User: The target is a GST N-terminal domain-containing protein from Cyanophyceae.

Target sequence: MIANLSPFCMKVETFMQMASIPYEIHETLSARQAPQKKLPYILHQDKAVPDSQQIIEYLTSTFSVRLDAHLGEEQLAIGHAIRVMLEERLRWCIVYSRWLDPVCWSAFETIVISSLSQPYRAIFPVLARQRKQKIRQTLYANGIGRFTPTEIYQFGQKDITALASILNGSTYLFGDQPSSFDATVYAFLANLIDVPIPCPLNDMARQNKRLREYCQRMRHLYSI

Starting nanobody, numbered sequentially along the chain: EVQLVESGGGVVQPGGSLRLSCAASGSLSDALFPAWYRQAPGKQRELVALIRRDGKANSADSVKGRFTISRVNAKDTVYLQMNSLRPEDTALYYCYMLYLKRKRYPSYWGQGTLVTVSS

Structure prediction before any mutation:
């Protein structure tokens, strides 16, 4: 449950489904044992591979994945630019909305607590308070946390608008054939559309028919 | 499947009050958070207030102190008490409810009730 609320964990799962790579999920509330102290990571034949993009590159090489074989140099460059926009800008707008916006946090907290067993449910408020403080520091150091809530949401809305314009009704990011970049695109869009918090970013994405239809196609085709 | 029916909308002068009601066909005690949204002409739908299963409520800054969300589980009904109404509160008001079912979060919307605040 909690891992599916991470765009980066969902990105890796989506990629593995698209590439028909079998896997098992181990969910955790803590990244302390993970390489680089971050989630997701994978274990493959006793090798720990951190970072969602490094995981995808490792799997592509290891399993000879050809999801991007039809893409030219320009499409690969555009895909990289879109991925970075989502992973390094929209990501932080989502993090702000889930943890620091009081109204959105109230809804997000309810969802998280509903998925926890009783021992973890009792300690969650303490852990959440500590996590919020760390997130506030991270957003400030990143720079986005130095803007007002209105400005943060305007940045995220621009990113969603840009993505929607690029998709422009296409079946997948680059046409009728999916690519590895659709794993990132779907992971971020699903984390807006399918996470039922009352955030302006989530509400914007949910009100966009093309984005909803894209997510439905990805969900149906890859059972995600 | 849950159906939501809003009522209580109407025309009111600035400074007036209205109480919106949302009757749910399913058990309200199972809803994670009932909420009220509104959509003014030409604008996106926006959250007005929500109330969690544990009774904690939150309101948007634009209505804080004027609107109060409440729930009566025995009646499967959620209310929005709207006081000190302003022309900018004119909108179609929607009831929204989120449930938890087998690790899924089904949500339901009402058809809306119109509130018009005009001098």
């Amino acid at each position: 449950m909690i891992a599916n609320l991470s765009p980066f964990c969902m990105k890796v799962e989506t990629f593995m489904q698209m590439a028909s790579i079998p896997y098992e999920i181990h969910e955790t509330l803590s990244a302390r044992q993970a390489p680089q102290k971050k989630l997701p990571y994978i274990l493959h034949q006793d090798k720990a591979v951190p970072d969602s993009q490094q995981i995808i590159e490792y799997l592509t090489s290891t399993f000879s994945v050809r999801l991007d074989a039809h893409l030219g140099e320009e499409q690969l460059a555009i895909g990289h630019a879109i991925r970075v926009m989502l992973e390094e800008r929209l990501r932080w707008c989502i993090v702000y909305s889930r943890w620091l916006d009081p109204v959105c946090w109230s809804a997000f907290e309810t969802i998280v607590i509903s998925s926890l067993s009783q021992p973890y449910r009792a300690i969650f408020p303490v852990l959440a308070r500590q996590r919020k403080q760390k997130i506030r520091q991270t957003l400030y150091a990143n720079g986005i946390g130095r803007f007002t809530p209105t400005e943060i949401y305007q940045f995220g809305q621009k990113d969603i608008t840009a993505l929607a314009s690029i998709l422009n009704g296409s079946t997948y990011l680059f046409g009728d054939q999916p690519s590895s970049f659709d794993a990132t695109v779907y992971a971020f869009l699903a984390n807006l559309i399918d996470v039922p918090i009352p955030c302006p970013l989530n509400d914007m994405a949910r009100q966009n028919k093309r984005l909803r239809e894209y997510c439905q196609r990805m969900r149906h085709l890859y059972s995600i | 499947e849950v159906q939501l029916v809003e009522s209580g909308g109407g025309v009111v002068q600035p400074g007036g009050s209205l109480r919106l009601s949302c009757a749910a066909s399913g058990s309200l005690s199972d809803a994670l958070f009932p909420a009220w949204y509104r959509q003014a002409p030409g604008k996106q739908r926006e959250l007005v207030a929500l109330i969690r299963r544990d009774g904690k409520a939150n309101s948007a800054d634009s209505v804080k102190g004027r609107f109060t969300i409440s729930r009566v589980n025995a009646k499967d009904t959620v209310y929005l008490q709207m006081n000190s109404l302003r022309p900018e509160d004119t909108a179609l008001y929607y009831c929204y409810m989120l449930y938890l079912k087998r690790k899924r979060y089904p949500s339901y919307w009402g058809q809306g009730t119109l509130v018009t605040v005009s001098s």

Every structure and binding outcome discussed here is a computational prediction, not a measurement.

Is the S107E variant predicted to be the better binder?

Model: Yes, predicted better. In the binder's CDR3, S107 has no stable contact with the target. The longer, negatively charged glutamate lies against target P196 and forms a salt bridge with R206. The binder also adds contacts from F33 to T110 and Q44 to Q207, and a hydrogen bond from Y105 to the I111 backbone. This variant becomes the parent.

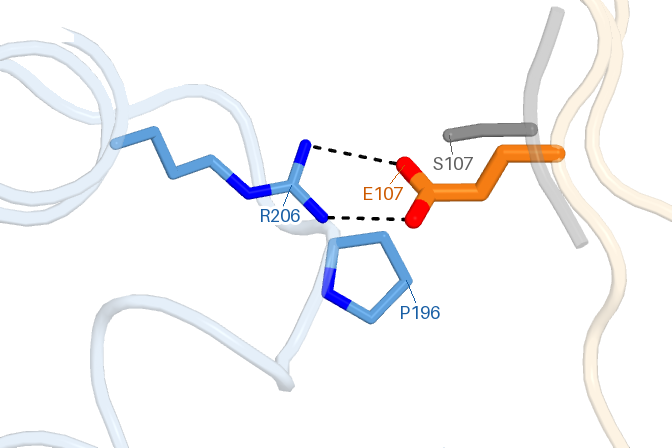
S107E beside target P196 and R206, with the old side chain in gray, the new one in orange and target residues in blue. Throughout, dashed lines are the polar contacts of just the one model drawn; only those that persist from model to model count as bonds in the text.

User: True or false: Y105F would boost affinity.

Model: False; predicted affinity stays level. Y105, in CDR3, touches target M1 and I111 and hydrogen-bonds to S114 and the I111 backbone. Phenylalanine lacks the hydroxyl and keeps only the packing against I111, so those bonds seem to add little overall. The parent keeps Y105.

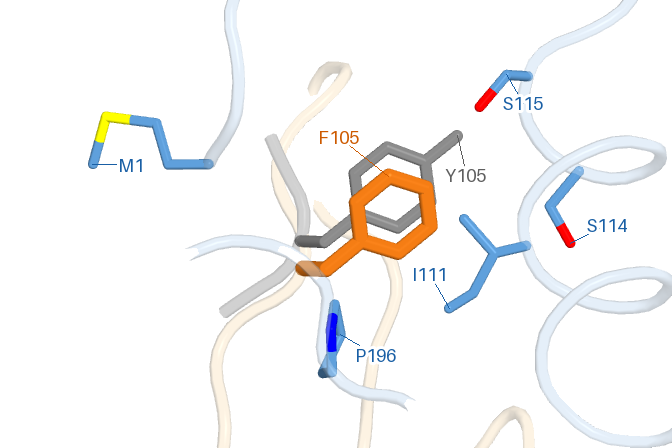
Y105F with target M1, I111, S114, S115 and P196.

User: Say what L50S does to the interaction.

Model: It is predicted to loosen it greatly. L50, in CDR2, only grazes target V103, S106, A107 and P198, yet with serine the binder has no reliably modelled position on the target. Such light contacts hardly explain this; the leucine may support neighbouring binder side chains in a way a small polar residue cannot. L50 stays.

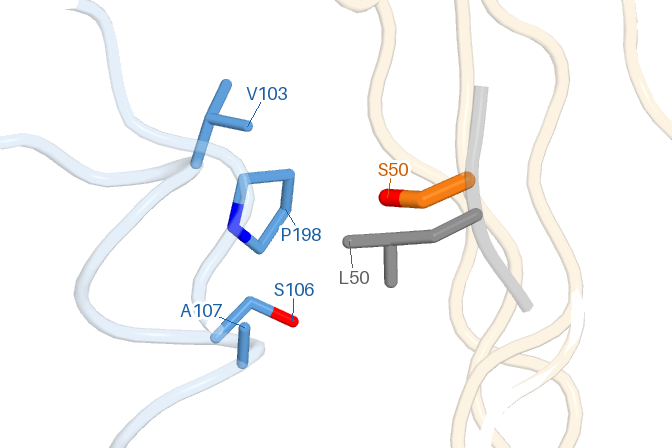
L50S with target V103, S106, A107 and P198.

User: What verdict would you give L98V?

Model: Favourable; predicted binding goes up. In CDR3, L98 rests on target I111 and P196, while the shorter valine keeps only P196. Binder F33 now reaches I111 and P198, and framework Y37 hydrogen-bonds to target D203, although L32 loses S114 and Q44 loses M204. Trimming the side chain may let its neighbours settle closer. V98 joins E107 in the parent.

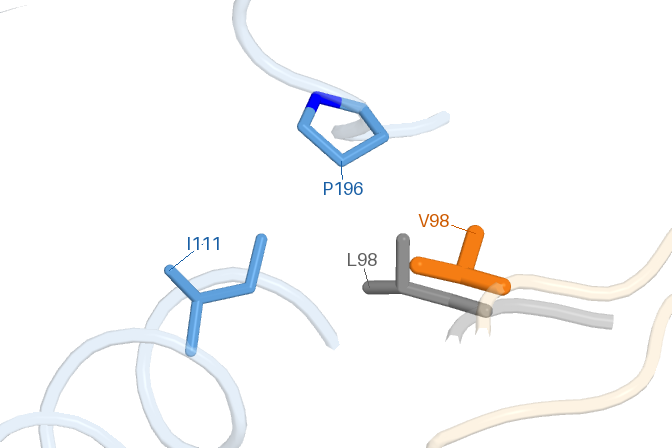
L98V with target I111 and P196.

User: Does R102N make a better binder?

Model: No, predicted comparable. Neither arginine nor asparagine at this CDR3 position makes a lasting contact with the target, which probably explains why the charge is dispensable. The parent is unchanged.

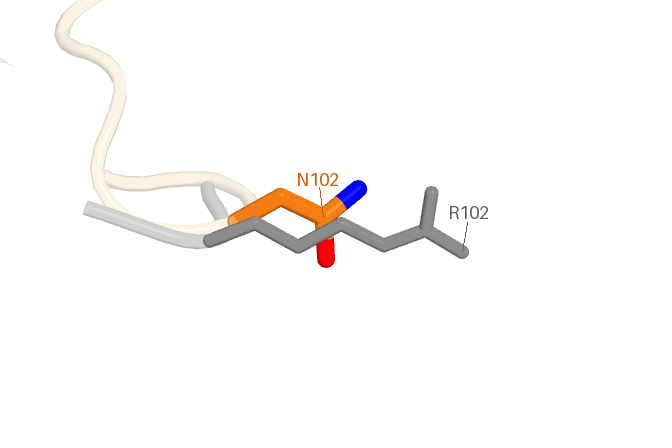
R102N, with no target residue near enough to be drawn.

User: True or false: E107W would raise affinity.

Model: False; computed affinity holds steady. Tryptophan gives up the salt bridge to target R206 but spreads across D194, V195 and P196, and binder Y96 gains a hydrogen bond to the P196 backbone. Broader packing apparently offsets the lost charge pair. Both residues reach P196, which the original serine does not. E107 remains.

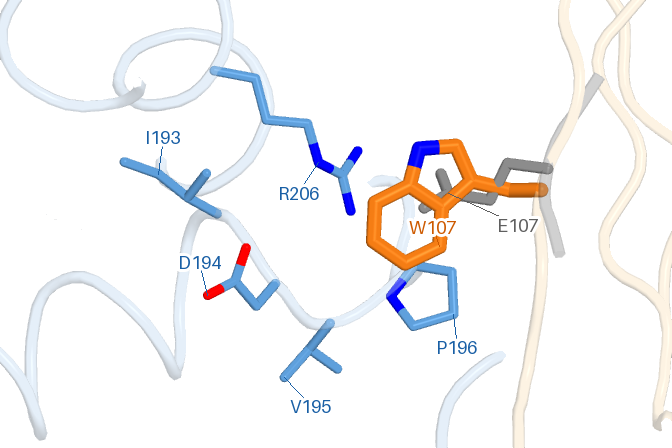
E107W with target I193, D194, V195, P196 and R206.

User: What does F33I do to the interaction?

Model: It tightens the modelled interaction. F33, in CDR1, contacts target A107, T110, I111 and P198. Isoleucine lets go of P198 but keeps the three helix residues. Binder L32 shifts from T110 to S114, and R52 gains packing against T110. A branched aliphatic side chain seems to fit this helix better than a flat ring. I33 is carried forward.

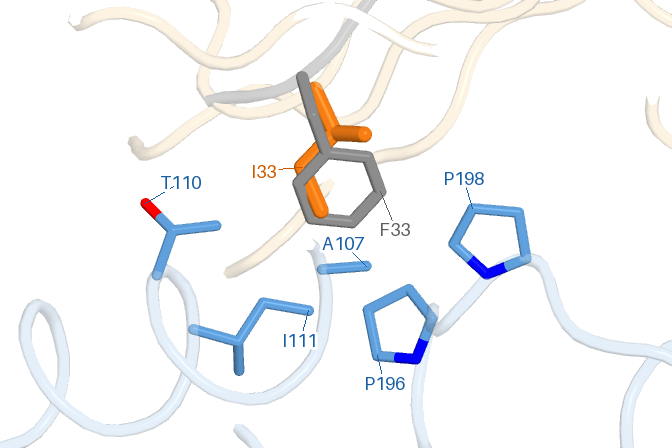
F33I with target A107, T110, I111, P196 and P198.

User: What is the verdict on K56F?

Model: Unfavourable; predicted binding goes down. K56, in CDR2, has no persistent target contact, and phenylalanine merely brushes target S106. Nearby, binder R52 loses its hydrogen bond to the S106 backbone and its packing on T110, while L32 slips from S114 to T110. The cost may therefore be indirect. The parent retains K56.

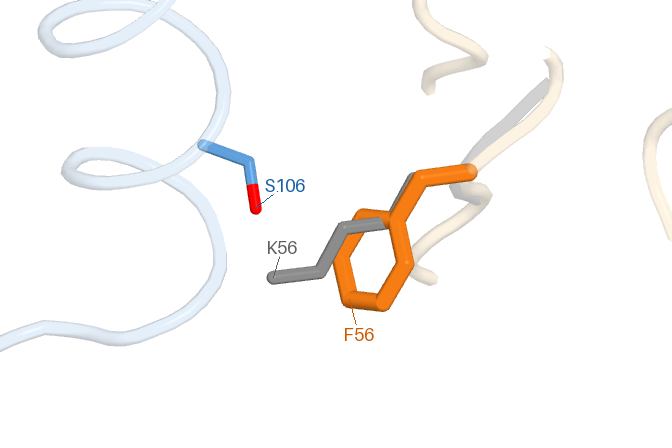
K56F with target S106.

User: Is R104D predicted to bind better?

Model: No, predicted about the same. Arginine and aspartate at this CDR3 position both just skim target M1, and binder Y96 picks up a contact with P198. Reversing the charge presumably matters little at so marginal a contact. R104 stays.

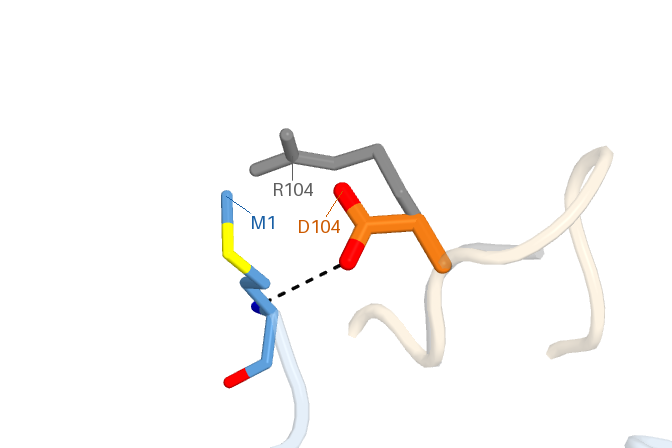
R104D with target M1.

User: True or false: K56S would increase affinity.

Model: False; predicted affinity goes down. Like lysine, serine makes no stable target contact. Binder Y105 gains a contact with target M1, but R52 again loses the S106 backbone bond and its packing on T110. Since a large and a small replacement share this effect, lysine may help keep CDR2 arranged for R52. K56 is kept.

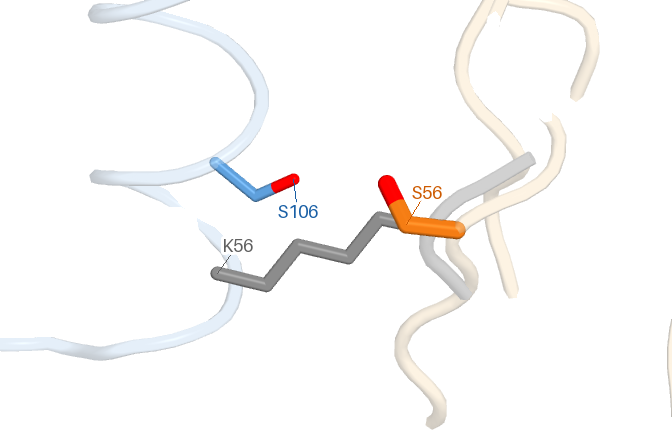
K56S with target S106.

User: Say what L32S does to the interaction.

Model: It loosens it sharply in the predictions. L32, in CDR1, sits against target S114, whereas serine only grazes T110. Binder L100 moves onto T110, I111 and S114, but I33 loses I111, and Y37 loses both P198 and its hydrogen bond to D203. The leucine's bulk appears to keep the wider interface seated. L32 remains.

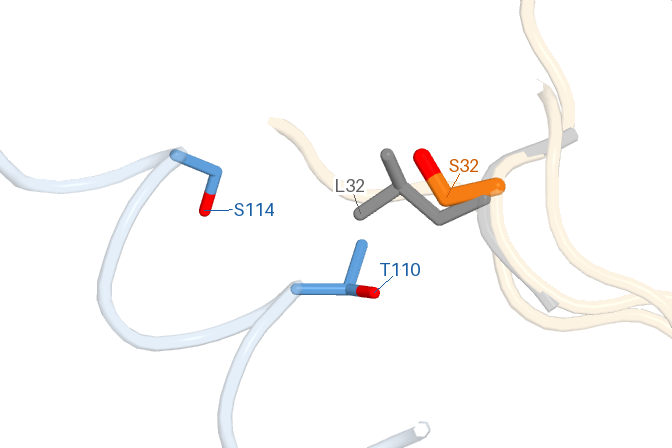
L32S with target T110 and S114.

User: What verdict would you give S59T?

Model: Neutral; predicted binding is flat. Both residues at this CDR2 position make only glancing contact with target V103, so the added methyl group seems to find nothing useful. The parent stands.

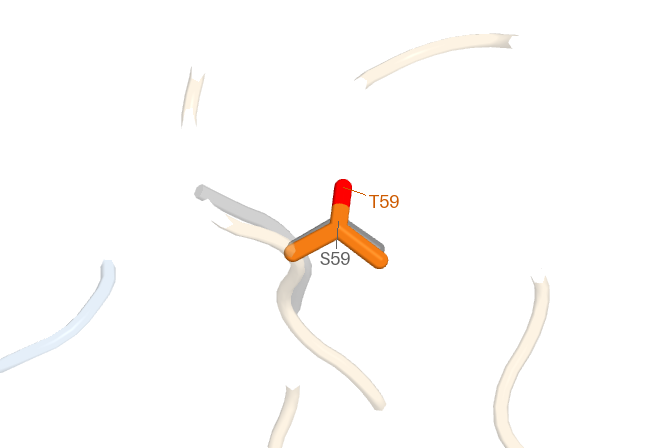
S59T, with no target residue close enough to be drawn.

User: Is Y96T the better binder?

Model: No, predicted far worse. Y96, at the base of CDR3, lightly touches target P196 and R206, and threonine reaches neither. Binder Y37 also loses its packing on P198 and D203 and its hydrogen bond to D203. The ring at 96 plausibly braces Y37, which would make it more important than its own contacts suggest. Y96 stays.

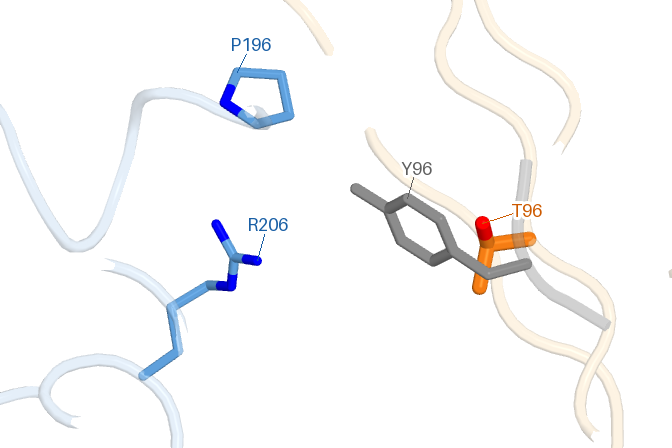
Y96T with target P196 and R206.

User: True or false: N58R would boost affinity.

Model: False; expected affinity stays level. N58, in CDR2, lies against target V103 and hydrogen-bonds to S106. Arginine keeps the V103 contact without that bond, suggesting the bond is not essential. The parent keeps N58.

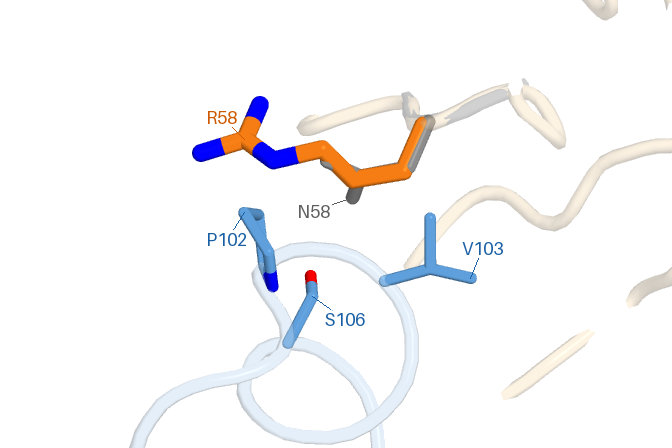
N58R with target P102, V103 and S106.

User: What does I33V do to the interaction?

Model: It weakens the predicted interaction. Valine, one carbon smaller, keeps target A107 and T110 but trades I111 for P198. Binder R52 exchanges its S106 backbone bond and T110 packing for a hydrogen bond to T110, and L32 also gains contact with T110. With phenylalanine and valine both ranking lower, isoleucine seems the best size and shape of the three. I33 is retained.

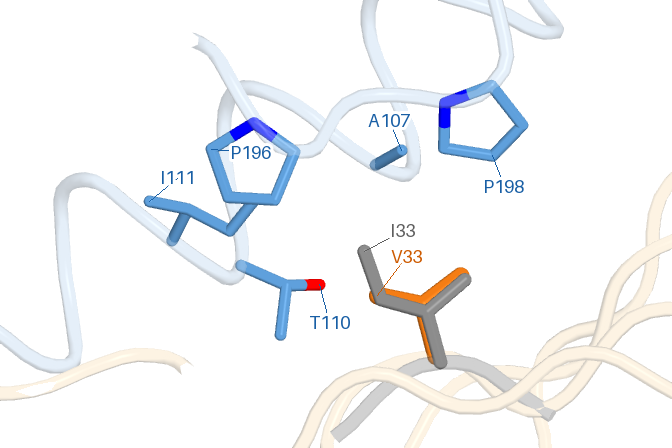
I33V with target A107, T110, I111, P196 and P198.

User: Which design is best overall, and what does this target want from a binder?

Model: The best design carries S107E, L98V and F33I. It is predicted to bind far better than the starting nanobody, with a confidently modelled interface.

Final sequence: EVQLVESGGGVVQPGGSLRLSCAASGSLSDALIPAWYRQAPGKQRELVALIRRDGKANSADSVKGRFTISRVNAKDTVYLQMNSLRPEDTALYYCYMVYLKRKRYPEYWGQGTLVTVSS

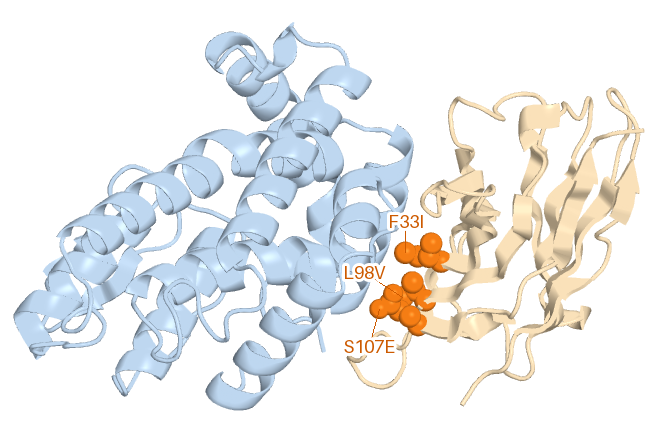
The final complex, with the target in pale blue, the binder in pale orange and side chains that differ from the start as orange spheres.

Along the target helix spanning V103 to S114, the predictions favor aliphatic binder residues: leucine at 32 against S114, isoleucine at 33 against A107, T110 and I111, and leucine at 50 against V103. Binder R52 adds a salt bridge to E109 and a hydrogen bond to the S106 backbone, though it is never itself replaced.

Around target P196, they favor a compact valine at binder position 98 and a longer side chain than serine at 107, either glutamate pairing with R206 or tryptophan packing more broadly. They also favor tyrosine at 96, apparently supporting binder Y37 against P198 and D203.

The replacements tried at binder positions 58, 59, 102, 104 and 105 make little predicted difference. What the predictions disfavor is placing small polar residues at 32, 50 or 96, shortening I33 to valine, or exchanging K56 for phenylalanine or serine, even where the original residue has little direct contact with the target.